# Mutating a minibinder against a WYL domain-containing protein

The target was a WYL domain-containing protein from *Brevibacillus laterosporus*, possibly a single domain of the full protein.

Target sequence: MDWLINSEQNGKNLVPFVVELTRDGTRQAKSILDLVRVVEERCDGTGWIDTRIPRTEIPFYAELVWNLGMEAMAKEPQELISYVREKIKKMAEHYQ

The starting binder was a helical protein of 90 residues.

Starting sequence: MSEKEEKKLKRILAKYYAKEIVKKSKKFAKELGIKLTKEDLKELRRHAKQFGKIAAQAGVPFDEEIAKGFVFNKALIFIEYIIDKLKAAQ

Here is the predicted structure of the unmutated complex.
């Protein structure tokens, strides 16, 4: 019962999570349990994600995207993209 | 907080989340009548450890209700994976 109620509460605050994946990104994403069920694959081996995630988990999914590096390009949500851009900025500052 | 202290806190949080995800996943399995094999438990521990590390890095909020929701969602993802595996094995 508790898990059903918690799912309904999290469902109220879902946001789009949209990512384009290279061939290697698709393969890597399929090895990640949070992503494997939502990864779609094209004939050429590239892929995409188009799903909804809890807004409270944006930082978690942003870290997943960050770990995929150049193999993933997040298109939504903007808050996730902003998170990744801040990590890039901080890394650049680290190497100044 | 020093960089050393921050790293120690993140390790503690990662272990906490990993432990809670394993515990919740086992409860879900029991409620659904699913028997987890030794191999399933090994996968669960590895999965939970990875998720806990990422959650700690992301700074998943210290708010108790948000943390519970996070643990709940990650345990559910693992259980769905096990159910899919069982369906594939018939």
């Amino acid at each position: 019962m508790d898990w059903l109620i918690n799912s309904e509460q999290n469902g109220k605050n879902l946001v789009p999570f949209v990512v384009e994946l290279t061939r290697d990104g698709t393969r890597q994403a399929k090895s990640i349990l949070d992503l494997v069920r939502v990864v779609e694959e094209r004939c050429d081996g590239t892929g995409w994600i188009d799903t909804r995630i809890p807004r409270t988990e944006i930082p978690f999914y942003a870290e997943l995207v960050w770990n995929l590096g150049m193999e993933a390009m997040a298109k939504e949500p903007q808050e996730l993209i902003s998170y990744v851009r801040e990590k890039i900025k901080k890394m650049a500052e680290h190497y100044q | 907080m020093s960089e050393k202290e921050e790293k120690k806190l993140k390790r503690i949080l990662a272990k906490y989340y990993a432990k809670e995800i394993v515990k919740k996943s086992k409860k879900f399995a029991k409620e659904l009548g699913i028997k987890l094999t030794k191999e399933d438990l090994k996968e669960l521990r590895r999965h939970a450890k990875q998720f806990g590390k990422i959650a700690a890095q992301a700074g998943v909020p210290f708010d108790e209700e948000i943390a519970k929701g996070f643990v709940f969602n990650k345990a559910l993802i693992f259980i769905e994976y096990i159910i899919d595996k069982l369906k594939a094995a018939q």

The site combined hydrophobic target residues, including W3, L33, P59 and F60, with charged ones, including D34, R37 and E57. The binder faced it mainly with helices 2 and 3. All structures were computed, and every effect described here came from scoring a predicted interface rather than from a measurement. Each trial mutated the parent, meaning the best binder up to that point.

## Trial 1: A58R

With A58R in helix 2, predicted binding was much weaker. The alanine had rested against target P59, whereas the arginine variant could not be placed reliably on the target. A long, charged side chain probably did not fit this close, nonpolar contact.

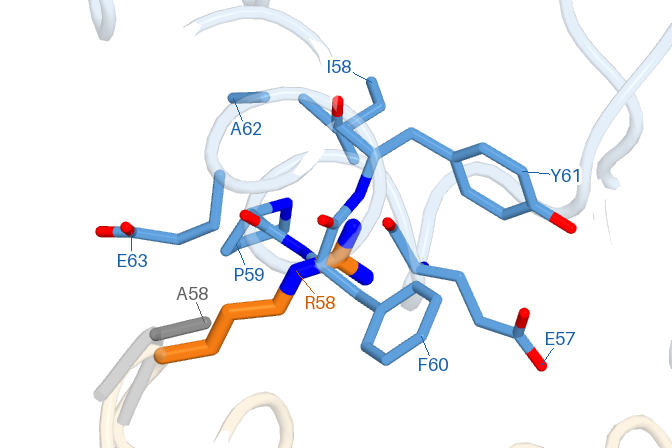
A58R overlaid on the parent's pose near target P59 and F60, with the old side chain gray, the new one orange and target residues blue. Throughout, dashed lines are the polar contacts of just the one model drawn; some don't hold up in repeat predictions, and the text doesn't count them.

## Trial 2: A55V

A55V, also in helix 2, left the score essentially unchanged. Both side chains only grazed target F60, although binder V60 gained a contact with target P59. The extra bulk seemed tolerated, but it was not kept.

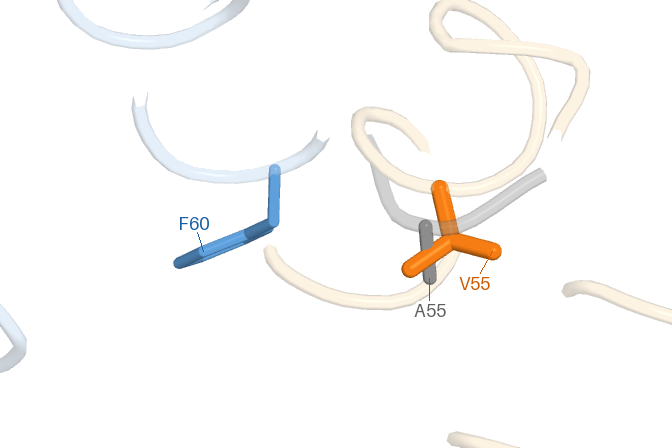
A55V beside target F60.

## Trial 3: F72Q

Predicted binding held steady with F72Q in helix 3. The phenylalanine had lain against target W3, N6 and S7, while glutamine made no lasting contact. That aromatic packing apparently contributed little. The parent stayed as it was.

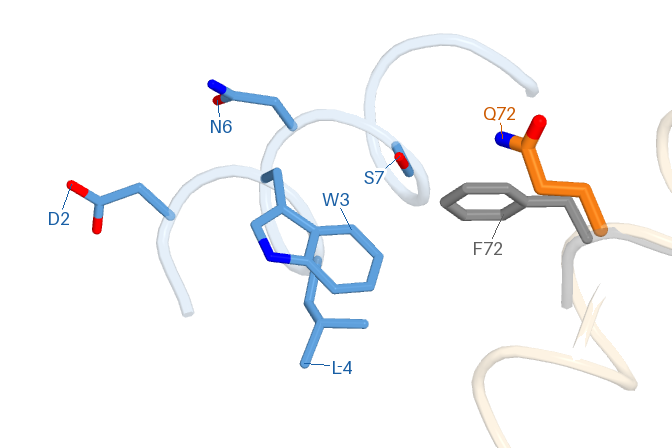
F72Q near target W3, N6 and S7.

## Trial 4: I54F

I54F in helix 2 scored level with the parent and was not adopted. Isoleucine touched target F60, and phenylalanine extended the contact to target E63, L64 and N67. Covering more surface did not in itself improve the prediction.

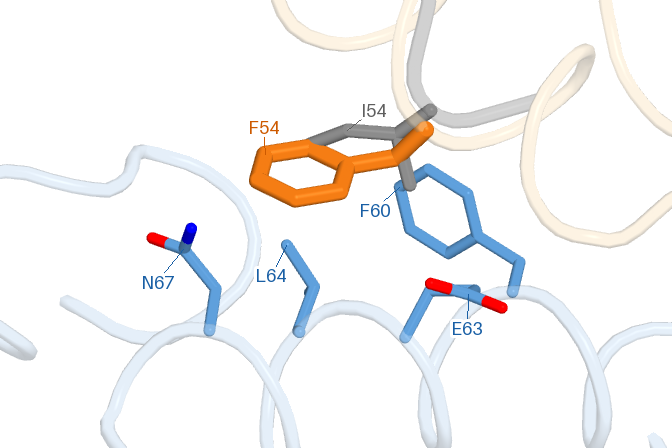
I54F with target F60, E63, L64 and N67.

## Trial 5: E80D

Shortening a helix 3 acid through E80D made no real difference to the score. Glutamate had only brushed target R37, while aspartate formed a salt bridge with it. Exposed ion pairs compete with water and often add little, which may have applied here. E80 remained.

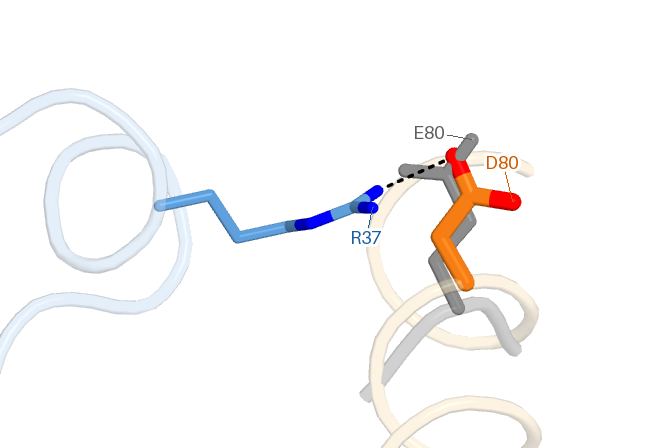
E80D beside target R37.

## Trial 6: F28L

F28L in helix 1 gave stronger predicted binding and became the parent. Leucine lay against target W3 just as phenylalanine had, and binder F51 lost its contact with target F60. These contacts did not explain the gain.

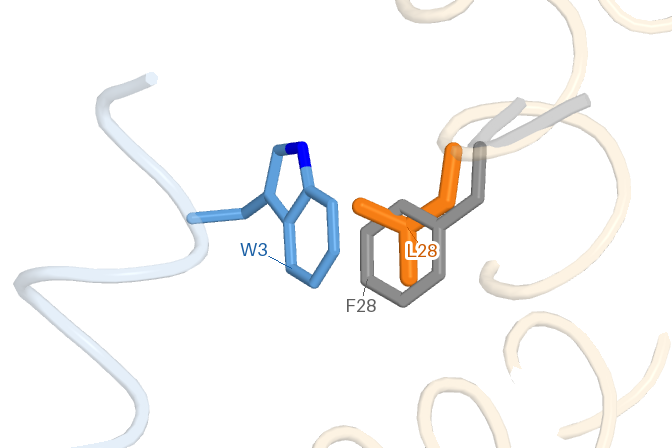
F28L next to target W3.

## Trial 7: K74R

The helix 3 mutation K74R was neutral by the score and was set aside. Like lysine, arginine formed salt bridges with target D34 and E57, hydrogen-bonded to target Y61 and lay against target F60. Binder F51 also regained target F60. Either long, positive side chain seemed to suit this acidic spot.

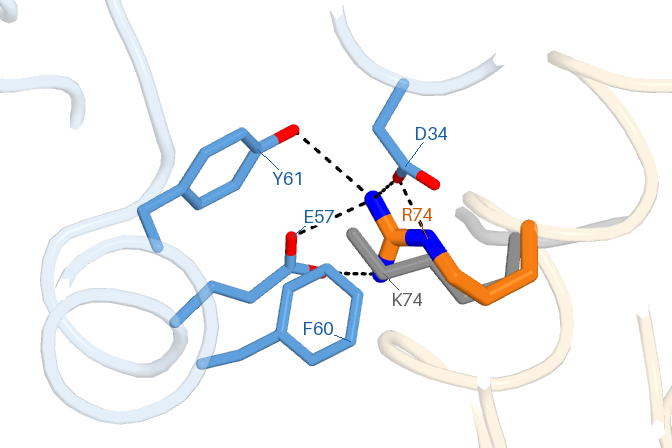
K74R among target D34, E57, F60 and Y61.

## Trial 8: F72Y, N73F and K74N

Together, F72Y, N73F and K74N in helix 3 were far inferior by the score. No dependable pose emerged. The mutations removed N73, which had hydrogen-bonded to target E57, and the charge that K74 supplied to the target's acids. Losing this polar network was a plausible cause, though no single mutation could be blamed.

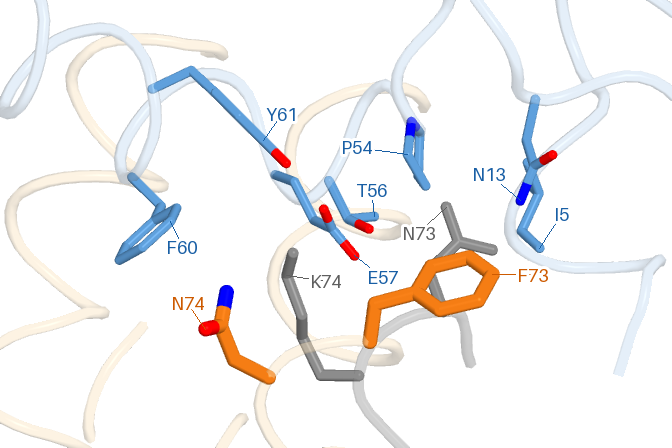
N73F and K74N near target E57, F60 and Y61.

## Trial 9: H47F and L76I

Predicted binding became much weaker with H47F in helix 2 and L76I in helix 3. Phenylalanine kept the histidine's contact with target L33. Residue 76 went from grazing target S7 to resting on target W3, and binder F51 exchanged target L33 for F60. Nothing in these shifts clearly accounted for so large a loss.

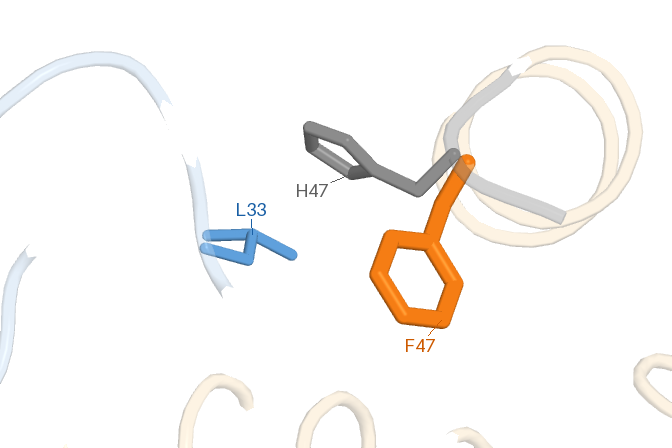
H47F beside target L33.

## Trial 10: I54S

I54S made predicted binding far weaker. Isoleucine had covered part of target F60, and with serine the complex had no reliable pose. Since phenylalanine had been tolerated here, the position probably needed hydrophobic bulk that a small polar residue could not supply.

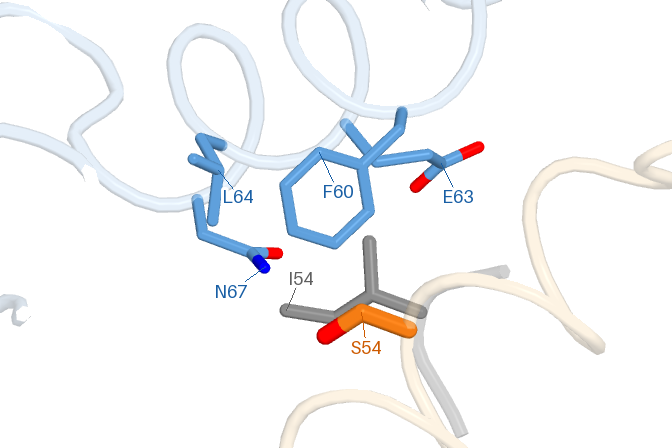
I54S facing target F60, E63, L64 and N67.

## Trial 11: F51Y and K74N

The pair F51Y, in helix 2, and K74N scored far below the parent. F51 had touched target L33 and D34, and K74 had bridged target D34 and E57, but the variant's placement was uncertain. This result and trial 8 cast suspicion on K74N, although it was never tested alone.

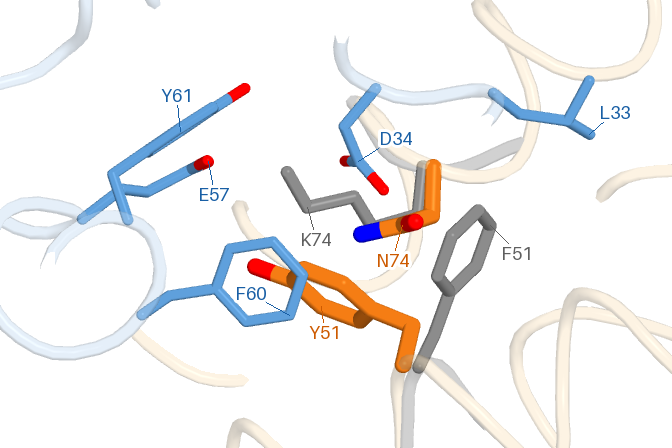
F51Y and K74N overlaid on the parent's pose near target L33, D34, E57, F60 and Y61.

## Trial 12: I54M and E80D

Combining I54M with E80D gave weaker predicted binding. Methionine reached beyond target F60 to E63 and L64. In this parent E80 formed a salt bridge with target R37, which aspartate hardly reached, the reverse of trial 5. That ion pair evidently varied between models, and the loss could not be assigned to either mutation.

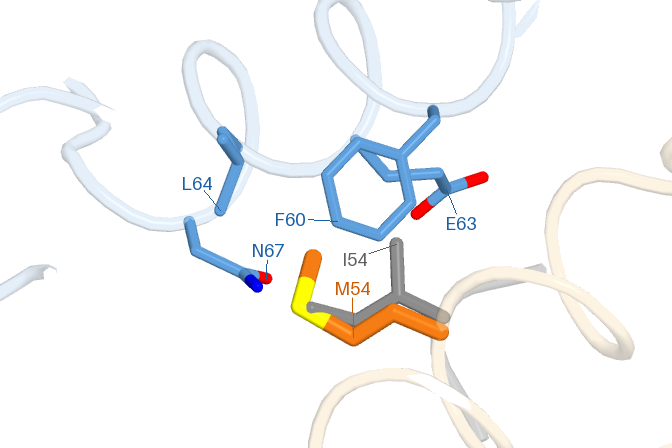
I54M with target F60, E63, L64 and N67.

## Trial 13: F51V

F51V made predicted binding much stronger and was carried forward. Phenylalanine had pressed against target L33 and D34, whereas valine touched target F60 instead. The smaller side chain may have relieved crowding beside target D34 while preserving a hydrophobic surface.

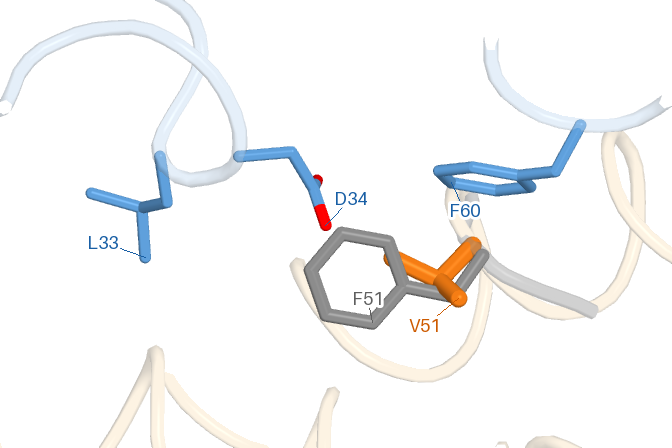
F51V near target L33, D34 and F60.

## Trial 14: G69N

The score barely moved with G69N in helix 3. Glycine had skimmed target N10 and E57, and asparagine only skimmed N10. The new amide apparently found no useful partner, and glycine stayed.

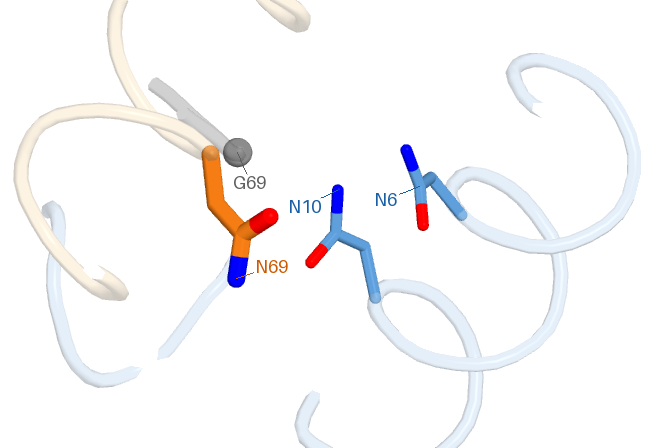
G69N near target N6 and N10.

## Trial 15: F70Y

F70Y in helix 3 was greatly inferior by the score. The ring still lay against target E57 and F60, and its hydroxyl added a hydrogen bond to the target's backbone at T56. Binder I54 gained target L64, but binder K74 lost its hydrogen bond to target Y61. Accommodating the hydroxyl may have disturbed the neighboring polar network.

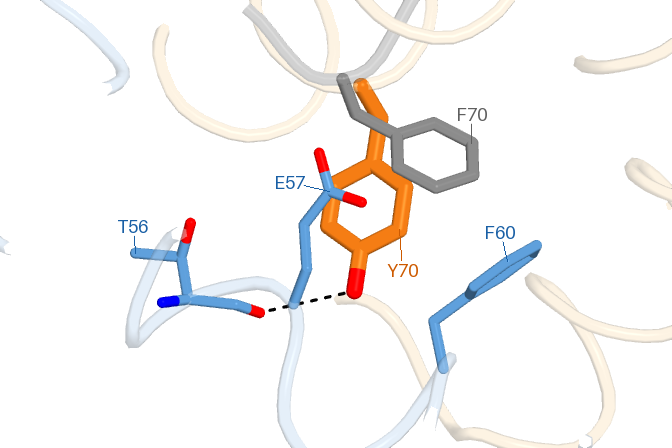
F70Y with target T56, E57 and F60.

## Trial 16: H47Y and G59L

Predicted binding was stronger with H47Y and the loop mutation G59L, and both entered the parent. Tyrosine retained the contact with target L33 and reached target D34, donating a hydrogen bond that phenylalanine could not have made in trial 9. Leucine met target P59, where glycine had made no stable contact. Meanwhile, binder I54 replaced binder Q57 against target E63. Either mutation could have supplied the gain.

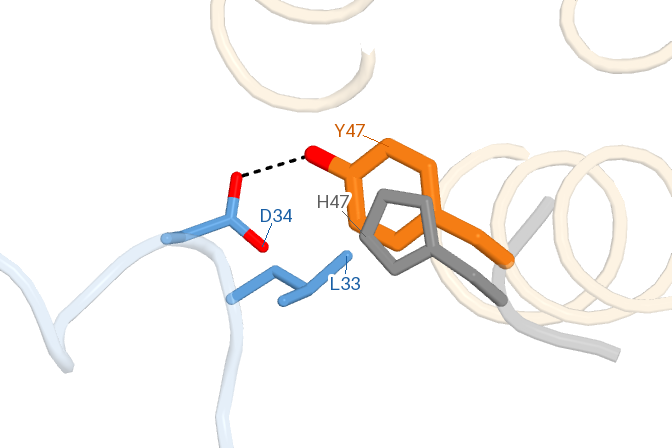
H47Y beside target L33 and D34.

## Trial 17: E31K, K74R and L76G

E31K in helix 1, with K74R and L76G, was superior by the score, so all three were kept. Residue 31 made no persistent target contact before or after. Arginine preserved the lysine's interactions, and glycine gave up the leucine's contact with target L4. K74R alone had been neutral in an earlier parent, and the contacts left this improvement unexplained.

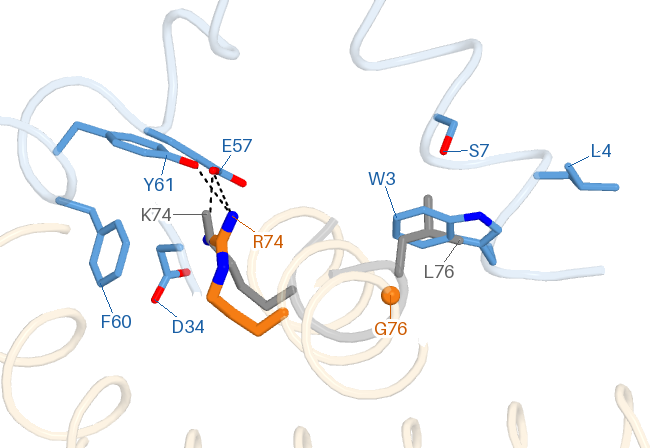
K74R and L76G with target W3, L4, S7, D34, E57, F60 and Y61.

## Trial 18: F70N and Y81P

F70N and Y81P, both in helix 3, left predicted binding far weaker and were rejected. F70 had covered target E57 and F60, and Y81 had covered target L33. The variant had no trustworthy pose. Losing these rings could have been responsible, as could proline's tendency to break a helix.

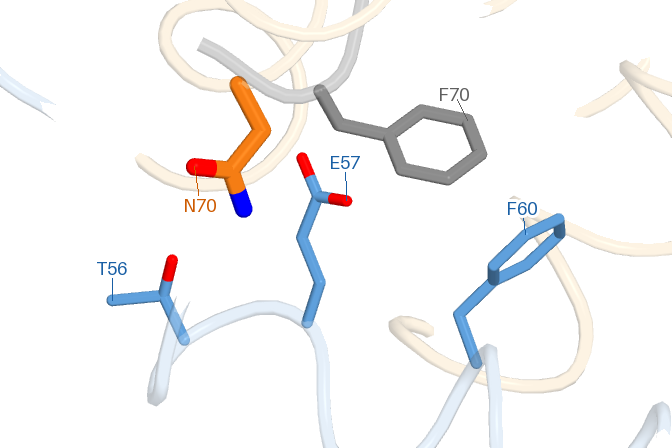
F70N overlaid on the parent's pose near target T56, E57 and F60.

## The resulting design

The best design came from trial 17 and carried F28L, E31K, H47Y, F51V, G59L, K74R and L76G. Its interface was modelled with confidence, and its predicted binding was much stronger than at the start.

Final sequence: MSEKEEKKLKRILAKYYAKEIVKKSKKLAKKLGIKLTKEDLKELRRYAKQVGKIAAQALVPFDEEIAKGFVFNRAGIFIEYIIDKLKAAQ

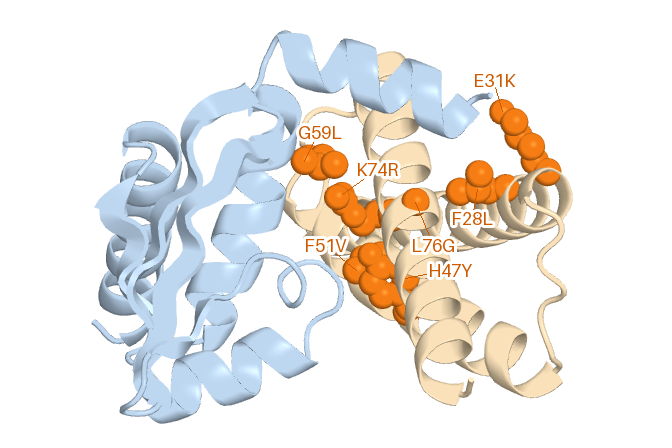
The final complex, with the target pale blue, the binder pale orange and side chains that differ from the start as orange spheres.

## What this target wanted from a binder

The predictions favored hydrophobic cover for target F60: valine rather than phenylalanine at binder position 51, isoleucine or phenylalanine at 54, and phenylalanine at 70. Beside target P59, they favored a small residue at 58, while leucine at 59 belonged to an improved pair.

At target D34 and E57, the better-scoring binders placed lysine or arginine at 74, supported by asparagine at 73 and, later, tyrosine at 47. Binder Y47, I77 and Y81 covered target L33, and binder E80 and D84 paired with target R37, although several of these were never tested alone. Packing from binder position 72 near target W3 appeared dispensable.

The predictions disfavored arginine at 58, serine at 54 and tyrosine at 70, along with combinations that removed the charge at 74 or replaced both F70 and Y81. Additional contacts alone did not ensure stronger predicted binding.